# Mutational analysis of a nanobody designed against TusA

The target was the sulfur carrier protein TusA from Gammaproteobacteria.

Target sequence: MRGNLAAESGKFAGDDLRQLPENSPMKSEHTLDARGLLCPEPVMMLHAAVRKVAPGEVLQMLATDPSTQRDVPKFCQFLGYELVDHREEESEFVYWIRKAEA

Starting nanobody (numbered sequentially, not by an antibody scheme): EVQLVESGGGVVQPGGSLRLSCAASGFTVNTFSMYWYRQAAGIERELIASIFSDGETEYVDSVKGRFTISRDNSENTMYLQMNSLRAEDTGLYYCTALDDSNYRVLSPDNLYWGQGTLVTVSS

Modelled complex:
């Protein structure tokens, strides 16, 4: 069924008319762009991405699947990470996640 | 070019075992995170096992204790050892690879899929 997700076109910013929010008020050292992906892929990629994040650093995650509104807070709660902020704009979701210090 | 080729699927009785292989080219298997998905007829693909680039593994509850994901760097191949197979394990099994080597930015462009190998568990 997920075969219709198509490996997304190959361009991170070029296929999306919106800029990544790298100039947002939340400082982040890492970006996960999971837009266009459906459950369970956004959280699968989040699990991989956080392994590259140093303790105390912030990961910015972009998503379009509404299930991430439930799944990302659960992910953070399970691992003891801080969901520092989240926003929904024009059917896109942005999450800022701080990896636990220890 | 990243390519993934699955093999090892087949027909097996309930309670039996199979080992699936995912031969990789275009990257070294221990540098990407890799996954097994399965898709039963009429159902969406289900992530069932993960092996991250750091070597840690995760499984969904339905396969935990029965399936083992592993990598062999010398063969550049990922495996899924499936034991105690059940009828509900029947499906098309896909391997995937996520190029998570760029710690600053990760996107769907970094995700690669194989073509799948069929596993049928029937009595």
């Amino acid at each position: 069924m997920r075969g219709n997700l198509a490996a997304e076109s190959g361009k991170f910013a070029g296929d999306d008319l919106r800029q990544l929010p790298e100039n947002s008020p939340m400082k982040s050292e890492h970006t996960l762009d999971a837009r266009g992906l459906l459950c369970p892929e956004p959280v699968m990629m989040l699990h991989a991405a956080v392994r590259k994040v140093a303790p105390g650093e912030v990961l910015q995650m972009l998503a379009t699947d509404p299930s991430t509104q439930r799944d990302v807070p659960k992910f953070c709660q399970f691992l003891g990470y801080e969901l520092v902020d989240h926003r929904e704009e024009e059917s896109e979701f942005v999450y800022w996640i701080r990896k636990a210090e220890a | 070019e990243v390519q993934l080729v699955e093999s090892g699927g087949g027909v097996v009785q309930p309670g039996g075992s199979l080992r699936l292989s995912c031969a990789a080219s275009g990257f070294t298997v221990n540098t990407f995170s890799m996954y097994w998905y399965r898709q039963a007829a009429g159902i969406e693909r289900e992530l069932i096992a993960s092996i991250f680039s750091d070597g840690e593994t995760e499984y969904v509850d339905s396969v935990k204790g029965r399936f083992t994901i592993s990598r062999d760097n010398s063969e550049n191949t990922m495996y899924l050892q499936m034991n105690s197979l059940r009828a509900e394990d029947t499906g098309l099994y896909y391997c995937t690879a996520l190029d998570d080597s760029n710690y600053r930015v990760l996107s769907p462009d970094n995700l690669y899929w194989g073509q799948g190998t069929l596993v049928t568990v029937s009595s």

No experimental measurements were used; all structures and binding effects were computational predictions.

## 1. Candidate D109V

Asp109, in the binder's CDR3, had no stable contact with the target. On the prediction, D109V would leave binding about the same, so the starting design remained the parent sequence. Val109 also found no lasting partner, although the pose shifted and binder Leu106 lost contact with target Met45. The acidic side chain probably contributed little.

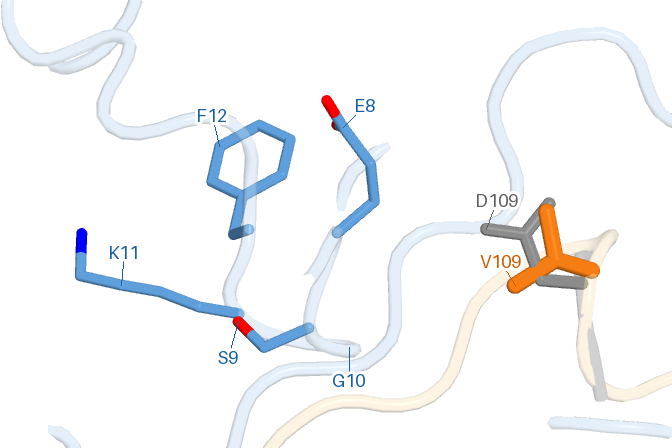
D109V near target Glu8 to Phe12, with the old side chain in gray, the new one in orange and target residues in blue. Throughout, dashed lines are the polar contacts of just the one model drawn; the text goes by what most predictions agree on, which may be fewer bonds.

## 2. Candidate L98Y

Leu98 of CDR3 lay against target Met45, a hydrophobic helix residue. In predicted binding, L98Y underperformed the parent sequence and was dropped. The complex could not be modelled reliably, leaving the new contacts unknown. One possible cause was the tyrosine hydroxyl, which is costly to bury without a hydrogen-bond partner.

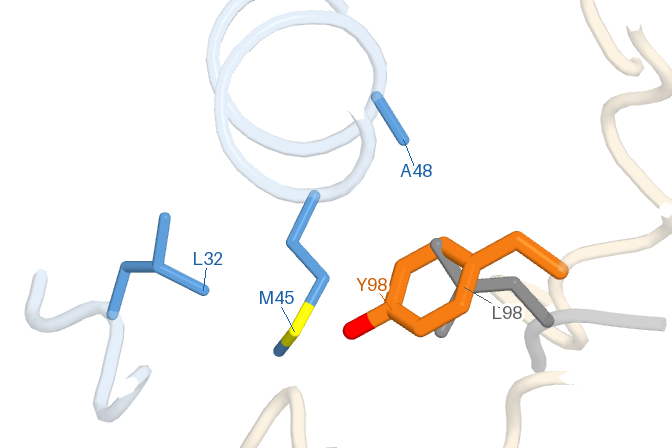
L98Y with target Leu32, Met45 and Ala48.

## 3. Candidate E56T/L106F

Glu56 of CDR2 rested against target Arg51. Leu106 of CDR3 formed backbone hydrogen bonds with target Thr31 and Asp33, while its side chain touched target Leu32, Met45 and Ala49. E56T/L106F was computed to be unfavorable for binding and was not retained. No dependable binding geometry emerged. Phenylalanine may have crowded the space between the target's strand and helix, but this candidate alone could not separate the two mutations.

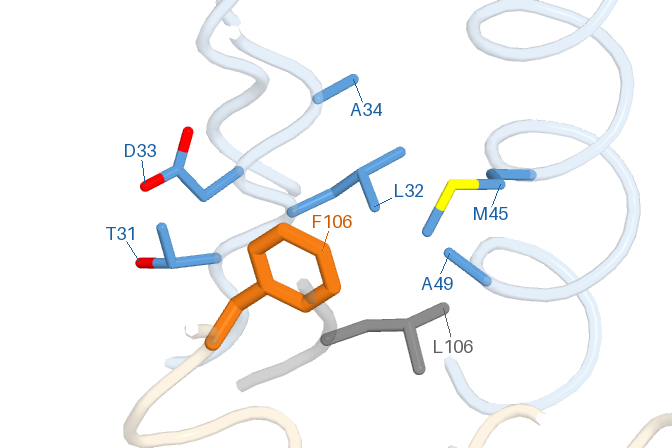
L106F with target Thr31 to Ala34, Met45 and Ala49.

## 4. Candidate Y103P

Tyr103 of CDR3 made a backbone hydrogen bond to target His30 and leaned against target His30 and Lys52. The result for Y103P was a large improvement in predicted binding, and this candidate became the parent sequence.

Pro103 kept the hydrogen bond without the tyrosine's packing, and binder Pro108 gained contact with target Asp33. Because proline restricts backbone rotation, it may have held CDR3 in a shape suited to pairing with the target strand.

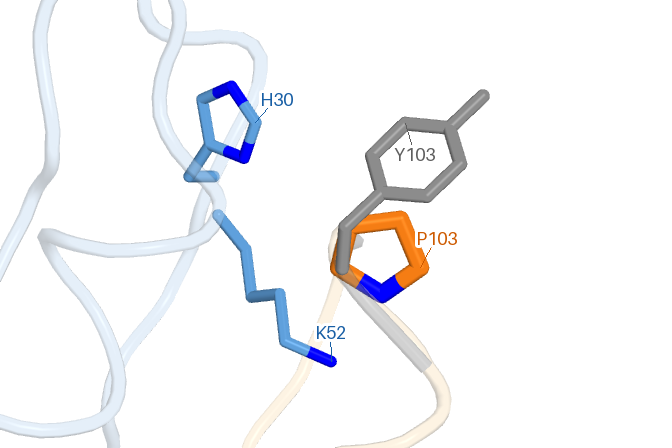
Y103P with target His30 and Lys52.

## 5. Candidate D54Q/S107Y

Asp54 of CDR2 formed a salt bridge with target Arg51, and Ser107 of CDR3 only grazed target Asp33 and Met45. Predicted affinity after D54Q/S107Y was greatly reduced, and the parent sequence was kept. The variant could not be placed on the target with confidence. Glutamine removed the charge needed for the salt bridge, while tyrosine added bulk close to the target surface; either or both could have been responsible.

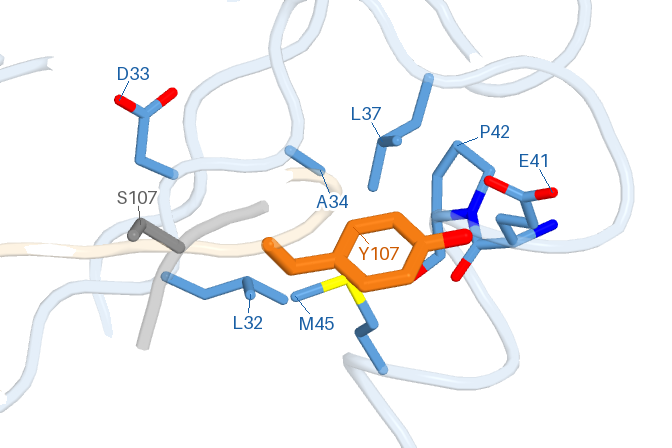
S107Y overlaid on the parent's pose, with target residues including Asp33, Leu37, Glu41 and Met45.

## 6. Candidate S33Y

Ser33 of CDR1 made marginal contact with target Ala48. The computed verdict on S33Y was a severely impaired binder, and the mutation was discarded. No reliable pose was obtained. The serine probably occupied a narrow gap facing the target helix, with too little room for an aromatic ring.

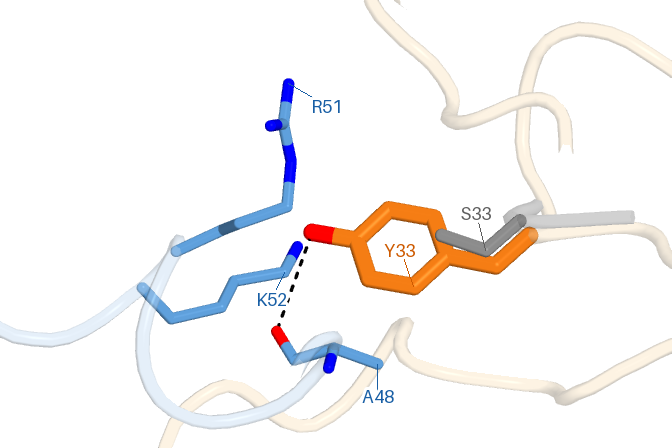
S33Y with target Ala48, Arg51 and Lys52.

## 7. Candidate R104H/L111F

In CDR3, Arg104 paired its backbone with that of target Thr31, and Leu111 touched target Met44. On this prediction, R104H/L111F would make binding much weaker, so neither mutation was carried forward. The modelled complex was too uncertain to assign contacts. Histidine might have disturbed the strand pairing, or phenylalanine might have fitted poorly against the helix, but neither was tested alone.

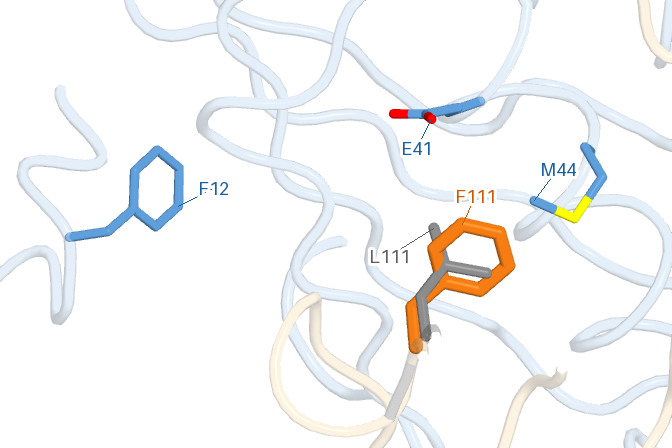
L111F with target Phe12, Glu41 and Met44.

## 8. Candidate L106P

Binder Leu106 supplied both hydrophobic packing and backbone hydrogen bonds to target Thr31 and Asp33. L106P fell far below the parent sequence in predicted binding and was rejected. It yielded no trustworthy pose. Proline lacks the backbone amide hydrogen used in strand pairing, so the residue that suited position 103 probably interrupted the pairing here, besides removing the leucine's reach.

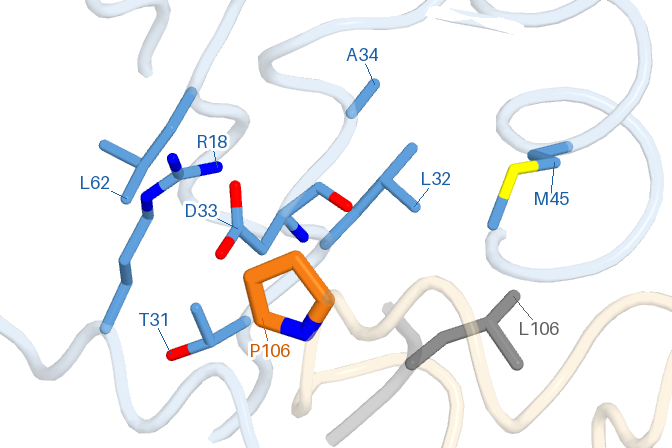
L106P overlaid on the parent's pose, with target residues including Thr31, Leu32, Asp33 and Met45.

## 9. Candidate S33M/L106N

Binder Ser33 lightly touched target Ala48, while binder Leu106 sat among target Leu32, Met45 and Ala49. The predicted effect of S33M/L106N on binding was strongly unfavorable, and the parent sequence stood. New contacts could not be established. Methionine may have been too large for its site and asparagine too polar for a hydrophobic one, although their shares in the loss were unresolved.

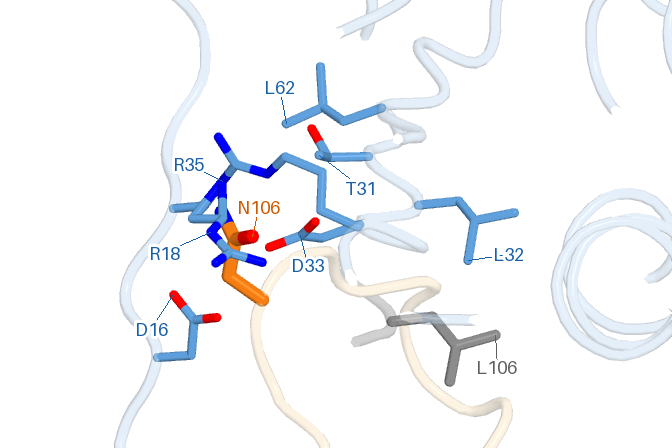
L106N overlaid on the parent's pose, with target residues including Thr31, Leu32 and Asp33.

## 10. Candidate L98V

L98V shortened the CDR3 side chain that contacted target Met45. The finding was that predicted binding deteriorated, so leucine was retained.

Val98 touched target Met45 and Ala48. Binder Leu111 gained contact with target Leu37, and framework Trp113 hydrogen-bonded to target Glu41, but binder Leu106 lost target Met45. These changes did not clearly explain the decline; the shorter, β-branched valine may have filled the site less snugly despite having more neighbors.

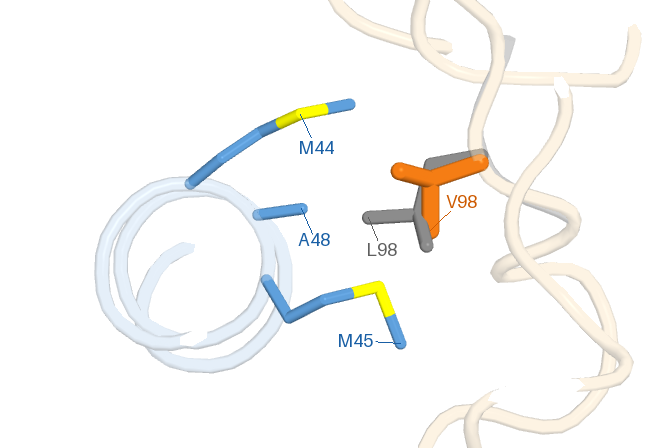
L98V with target Met44, Met45 and Ala48, the parent binder overlaid on the variant's pose.

## 11. Candidate L106V

Binder Leu106 reached from target Leu32 on the strand to Met45 and Ala49 on the target helix. Modelled affinity after L106V was reduced, and the mutation was not kept. Val106 preserved the backbone hydrogen bonds to target Thr31 and Asp33 and the contact with target Leu32, but lost both helix contacts. Valine appeared too short to span the site.

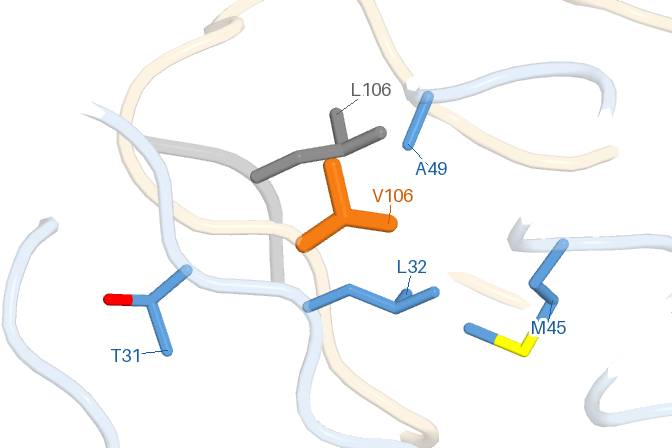
L106V with target Thr31, Leu32, Met45 and Ala49.

## 12. Candidate L106F

L106F, now made alone, enlarged the binder side chain lodged among target Leu32, Met45 and Ala49. The variant was predicted to be a much poorer binder and was set aside. No well-defined complex was obtained. Together with the valine result, this suggested a size-selective site that accommodated leucine but not a broader, rigid ring.

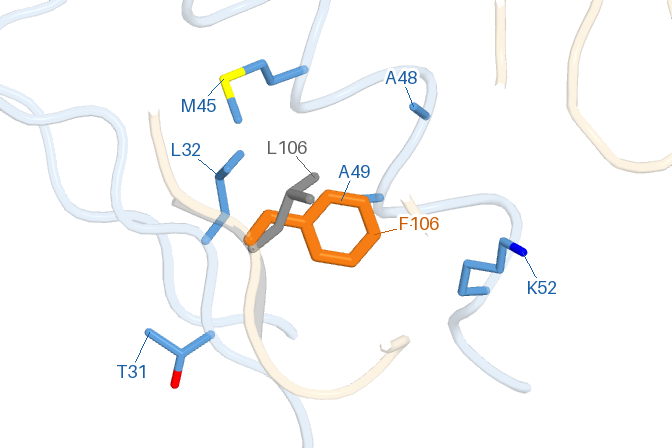
L106F with target Thr31, Leu32, Met45, Ala48, Ala49 and Lys52.

## 13. Candidate S33V

S33V modestly enlarged the CDR1 residue that brushed target Ala48. According to the prediction, it would make binding weaker, and serine stayed. Val33 packed against target Ala48, and binder Asp100 gained a salt bridge with target Lys52, so the contacts did not account for the loss. A preference for a small, polar residue was consistent with all three replacements tried here.

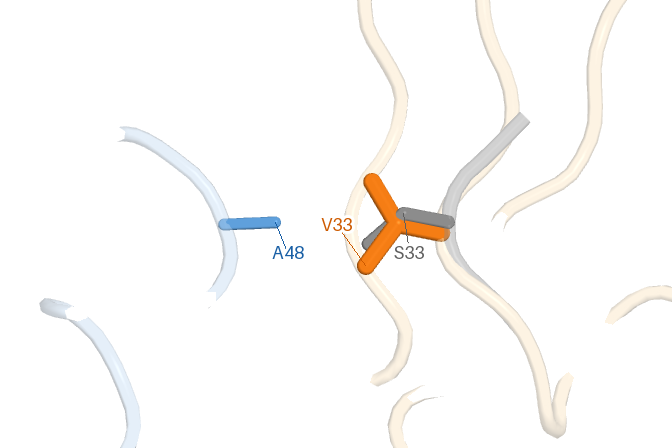
S33V with target Ala48.

## 14. Candidate F52T

Phe52 of CDR2 covered His47, Ala48 and Arg51 on the target helix. F52T underperformed the parent sequence in computed binding and was dropped. Thr52 reached only target Arg51, and binder Glu56 lost its packing against that residue. The small side chain apparently could not replace the broad face of the ring.

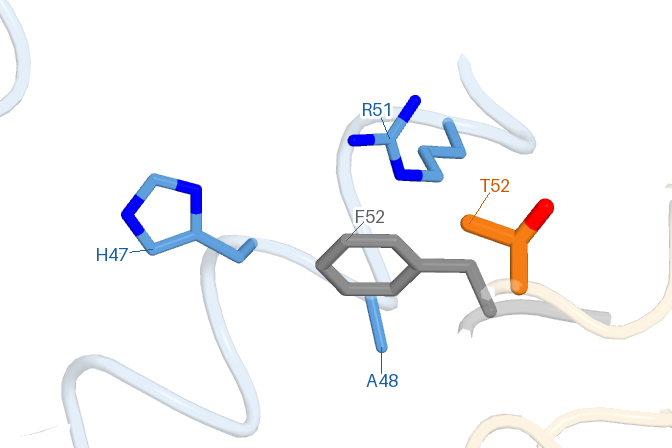
F52T with target His47, Ala48 and Arg51.

## 15. Candidate L98F

L98F placed an aromatic ring where binder Leu98 met target Met45. It had no appreciable effect on predicted binding, and the parent sequence was unchanged.

Phe98 contacted target Met45 and Ala48. Binder Leu111 exchanged target Met44 for Leu37 and Met45, binder Asp100 gained a salt bridge with target Lys52, and binder Leu106 lost target Met45. Gains and losses may have cancelled. Tolerance of this ring pointed to the hydroxyl as the liability in L98Y, although that candidate had a different parent.

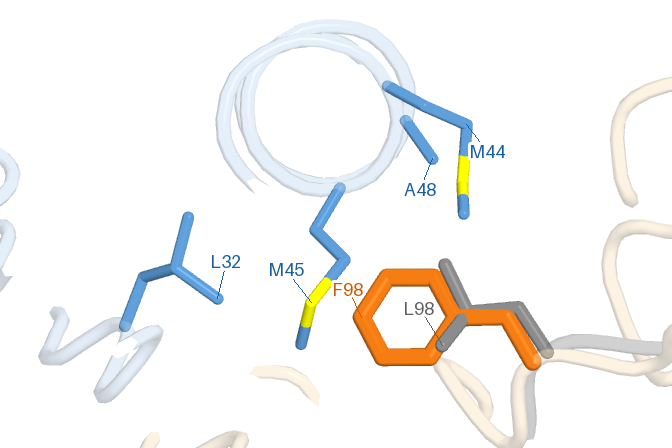
L98F with target Leu32, Met44, Met45 and Ala48.

## 16. Candidate F52Y

F52Y added a hydroxyl to the CDR2 ring lying over target His47, Ala48 and Arg51. The outcome was that predicted binding improved, and F52Y joined Y103P in the parent sequence. Tyr52 touched the same three residues, so no new contact explained the gain. The hydroxyl may have suited the polar surroundings of target His47 and Arg51 while the ring preserved the packing.

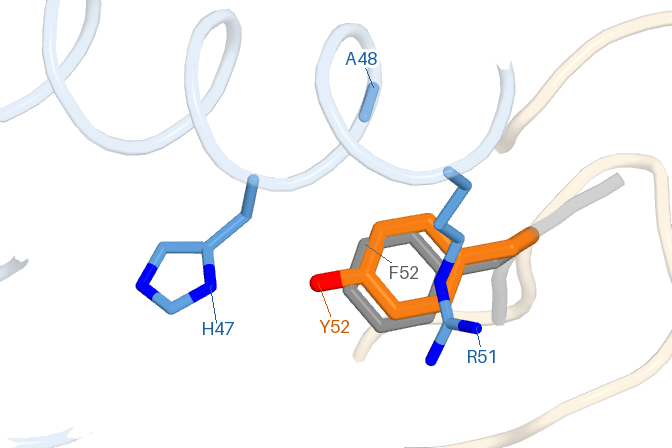
F52Y with target His47, Ala48 and Arg51.

## 17. Candidate P103N

Binder Pro103 held a backbone hydrogen bond to target His30. Expected affinity after P103N was reduced, and proline was retained. Asn103 kept that bond, and both it and binder Asp100 packed against target Lys52, while a salt bridge between binder Glu58 and target Arg51 disappeared. Since tyrosine and asparagine both ranked below proline, backbone restraint seemed more valuable here than side-chain contact.

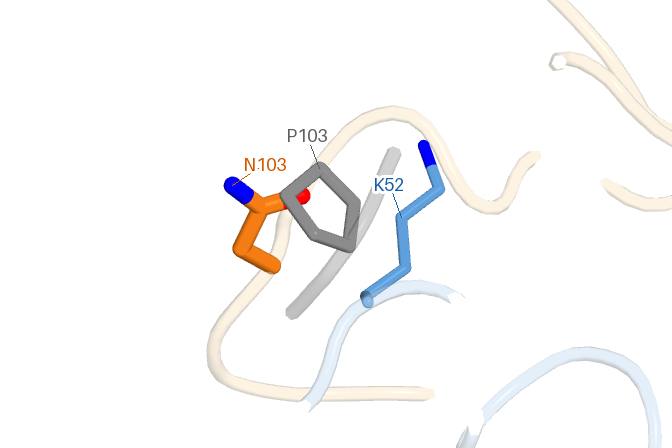
P103N with target Lys52.

## 18. Candidate Y52R

Binder Tyr52 lay across target His47, Ala48 and Arg51. The prediction classed Y52R as a greatly impaired binder, and tyrosine was kept. The variant's position on the target was uncertain. Arginine removed the aromatic surface and probably brought a positive charge close to target Arg51 and Lys52, where repulsion would be expected.

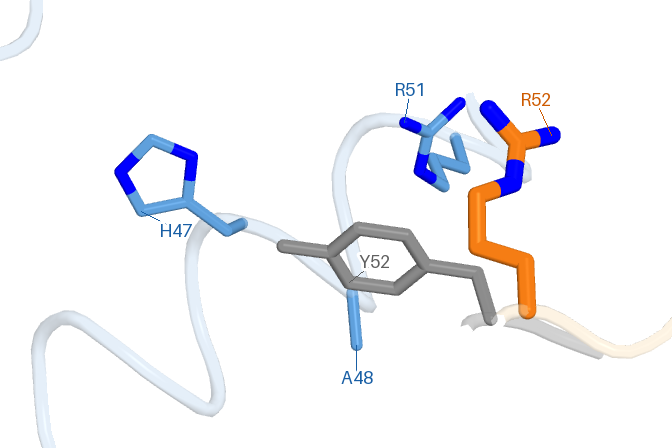
Y52R overlaid on the parent's pose, with target His47, Ala48 and Arg51.

## 19. Candidate V105Y/L111I

In CDR3, Val105 made only slight contact with target Thr31, and Leu111 rested on target Met44. On this prediction, V105Y/L111I would make binding stronger, and both mutations were carried forward.

Tyr105 packed against target Thr31 and Asp33, and Ile111 contacted target Leu37 and Met45 in place of Met44. The salt bridge from binder Glu58 to target Arg51 was lost, suggesting that it was dispensable. Wider coverage of the strand, a better hydrophobic fit, or both may have produced the gain; neither mutation was isolated.

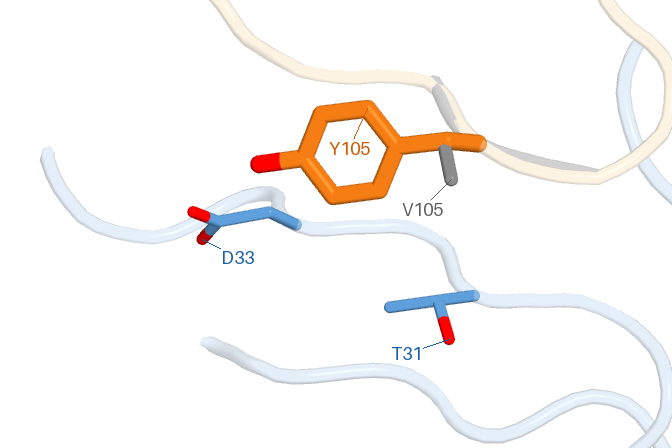
V105Y with target Thr31 and Asp33.

## Final design and interface preferences

The best design was F52Y/Y103P/V105Y/L111I. Its predicted binding was far better than that of the starting nanobody, and its interface was modelled with confidence.

Final sequence: EVQLVESGGGVVQPGGSLRLSCAASGFTVNTFSMYWYRQAAGIERELIASIYSDGETEYVDSVKGRFTISRDNSENTMYLQMNSLRAEDTGLYYCTALDDSNPRYLSPDNIYWGQGTLVTVSS

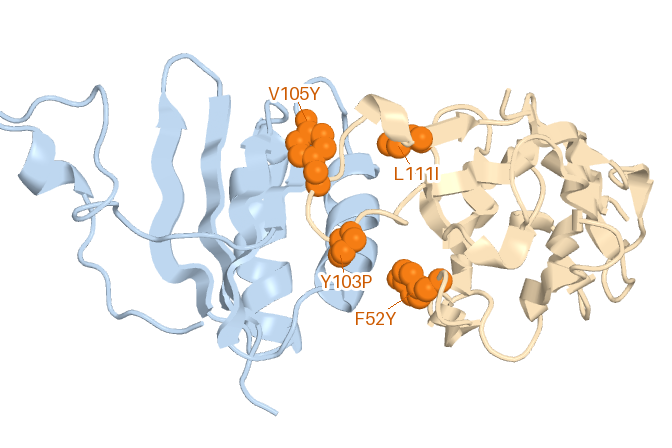
The final complex, with the target in pale blue, the binder in pale orange and side chains that differ from the start as orange spheres.

Along the target strand from His30 to Asp33, the predictions favored a CDR3 that paired through its backbone at positions 104 and 106, with proline at 103. Position 106 preferred leucine to both shorter and bulkier side chains. Tyr105 and Ile111 were favored as a pair, and position 98 accepted leucine or phenylalanine against target Met45.

On the target helix, the predictions favored an aromatic residue at binder position 52, preferably tyrosine. Nearby, the binder's acidic Asp54 and Glu56 formed salt bridges with target Arg51, though neither was mutated alone. Several untested binder residues also contributed contacts: Tyr35 and Leu47 with target Met44, Tyr37 with target Pro40, and Arg45 and Trp113 with target Glu41.

In the binder, the predictions disfavored enlarging Ser33, a small or positively charged residue at 52, valine or tyrosine at 98, and proline at 106. The pairs D54Q/S107Y and R104H/L111F also fared poorly. Overall, they favored side chains matched to each site in size and polarity over those that merely added contacts.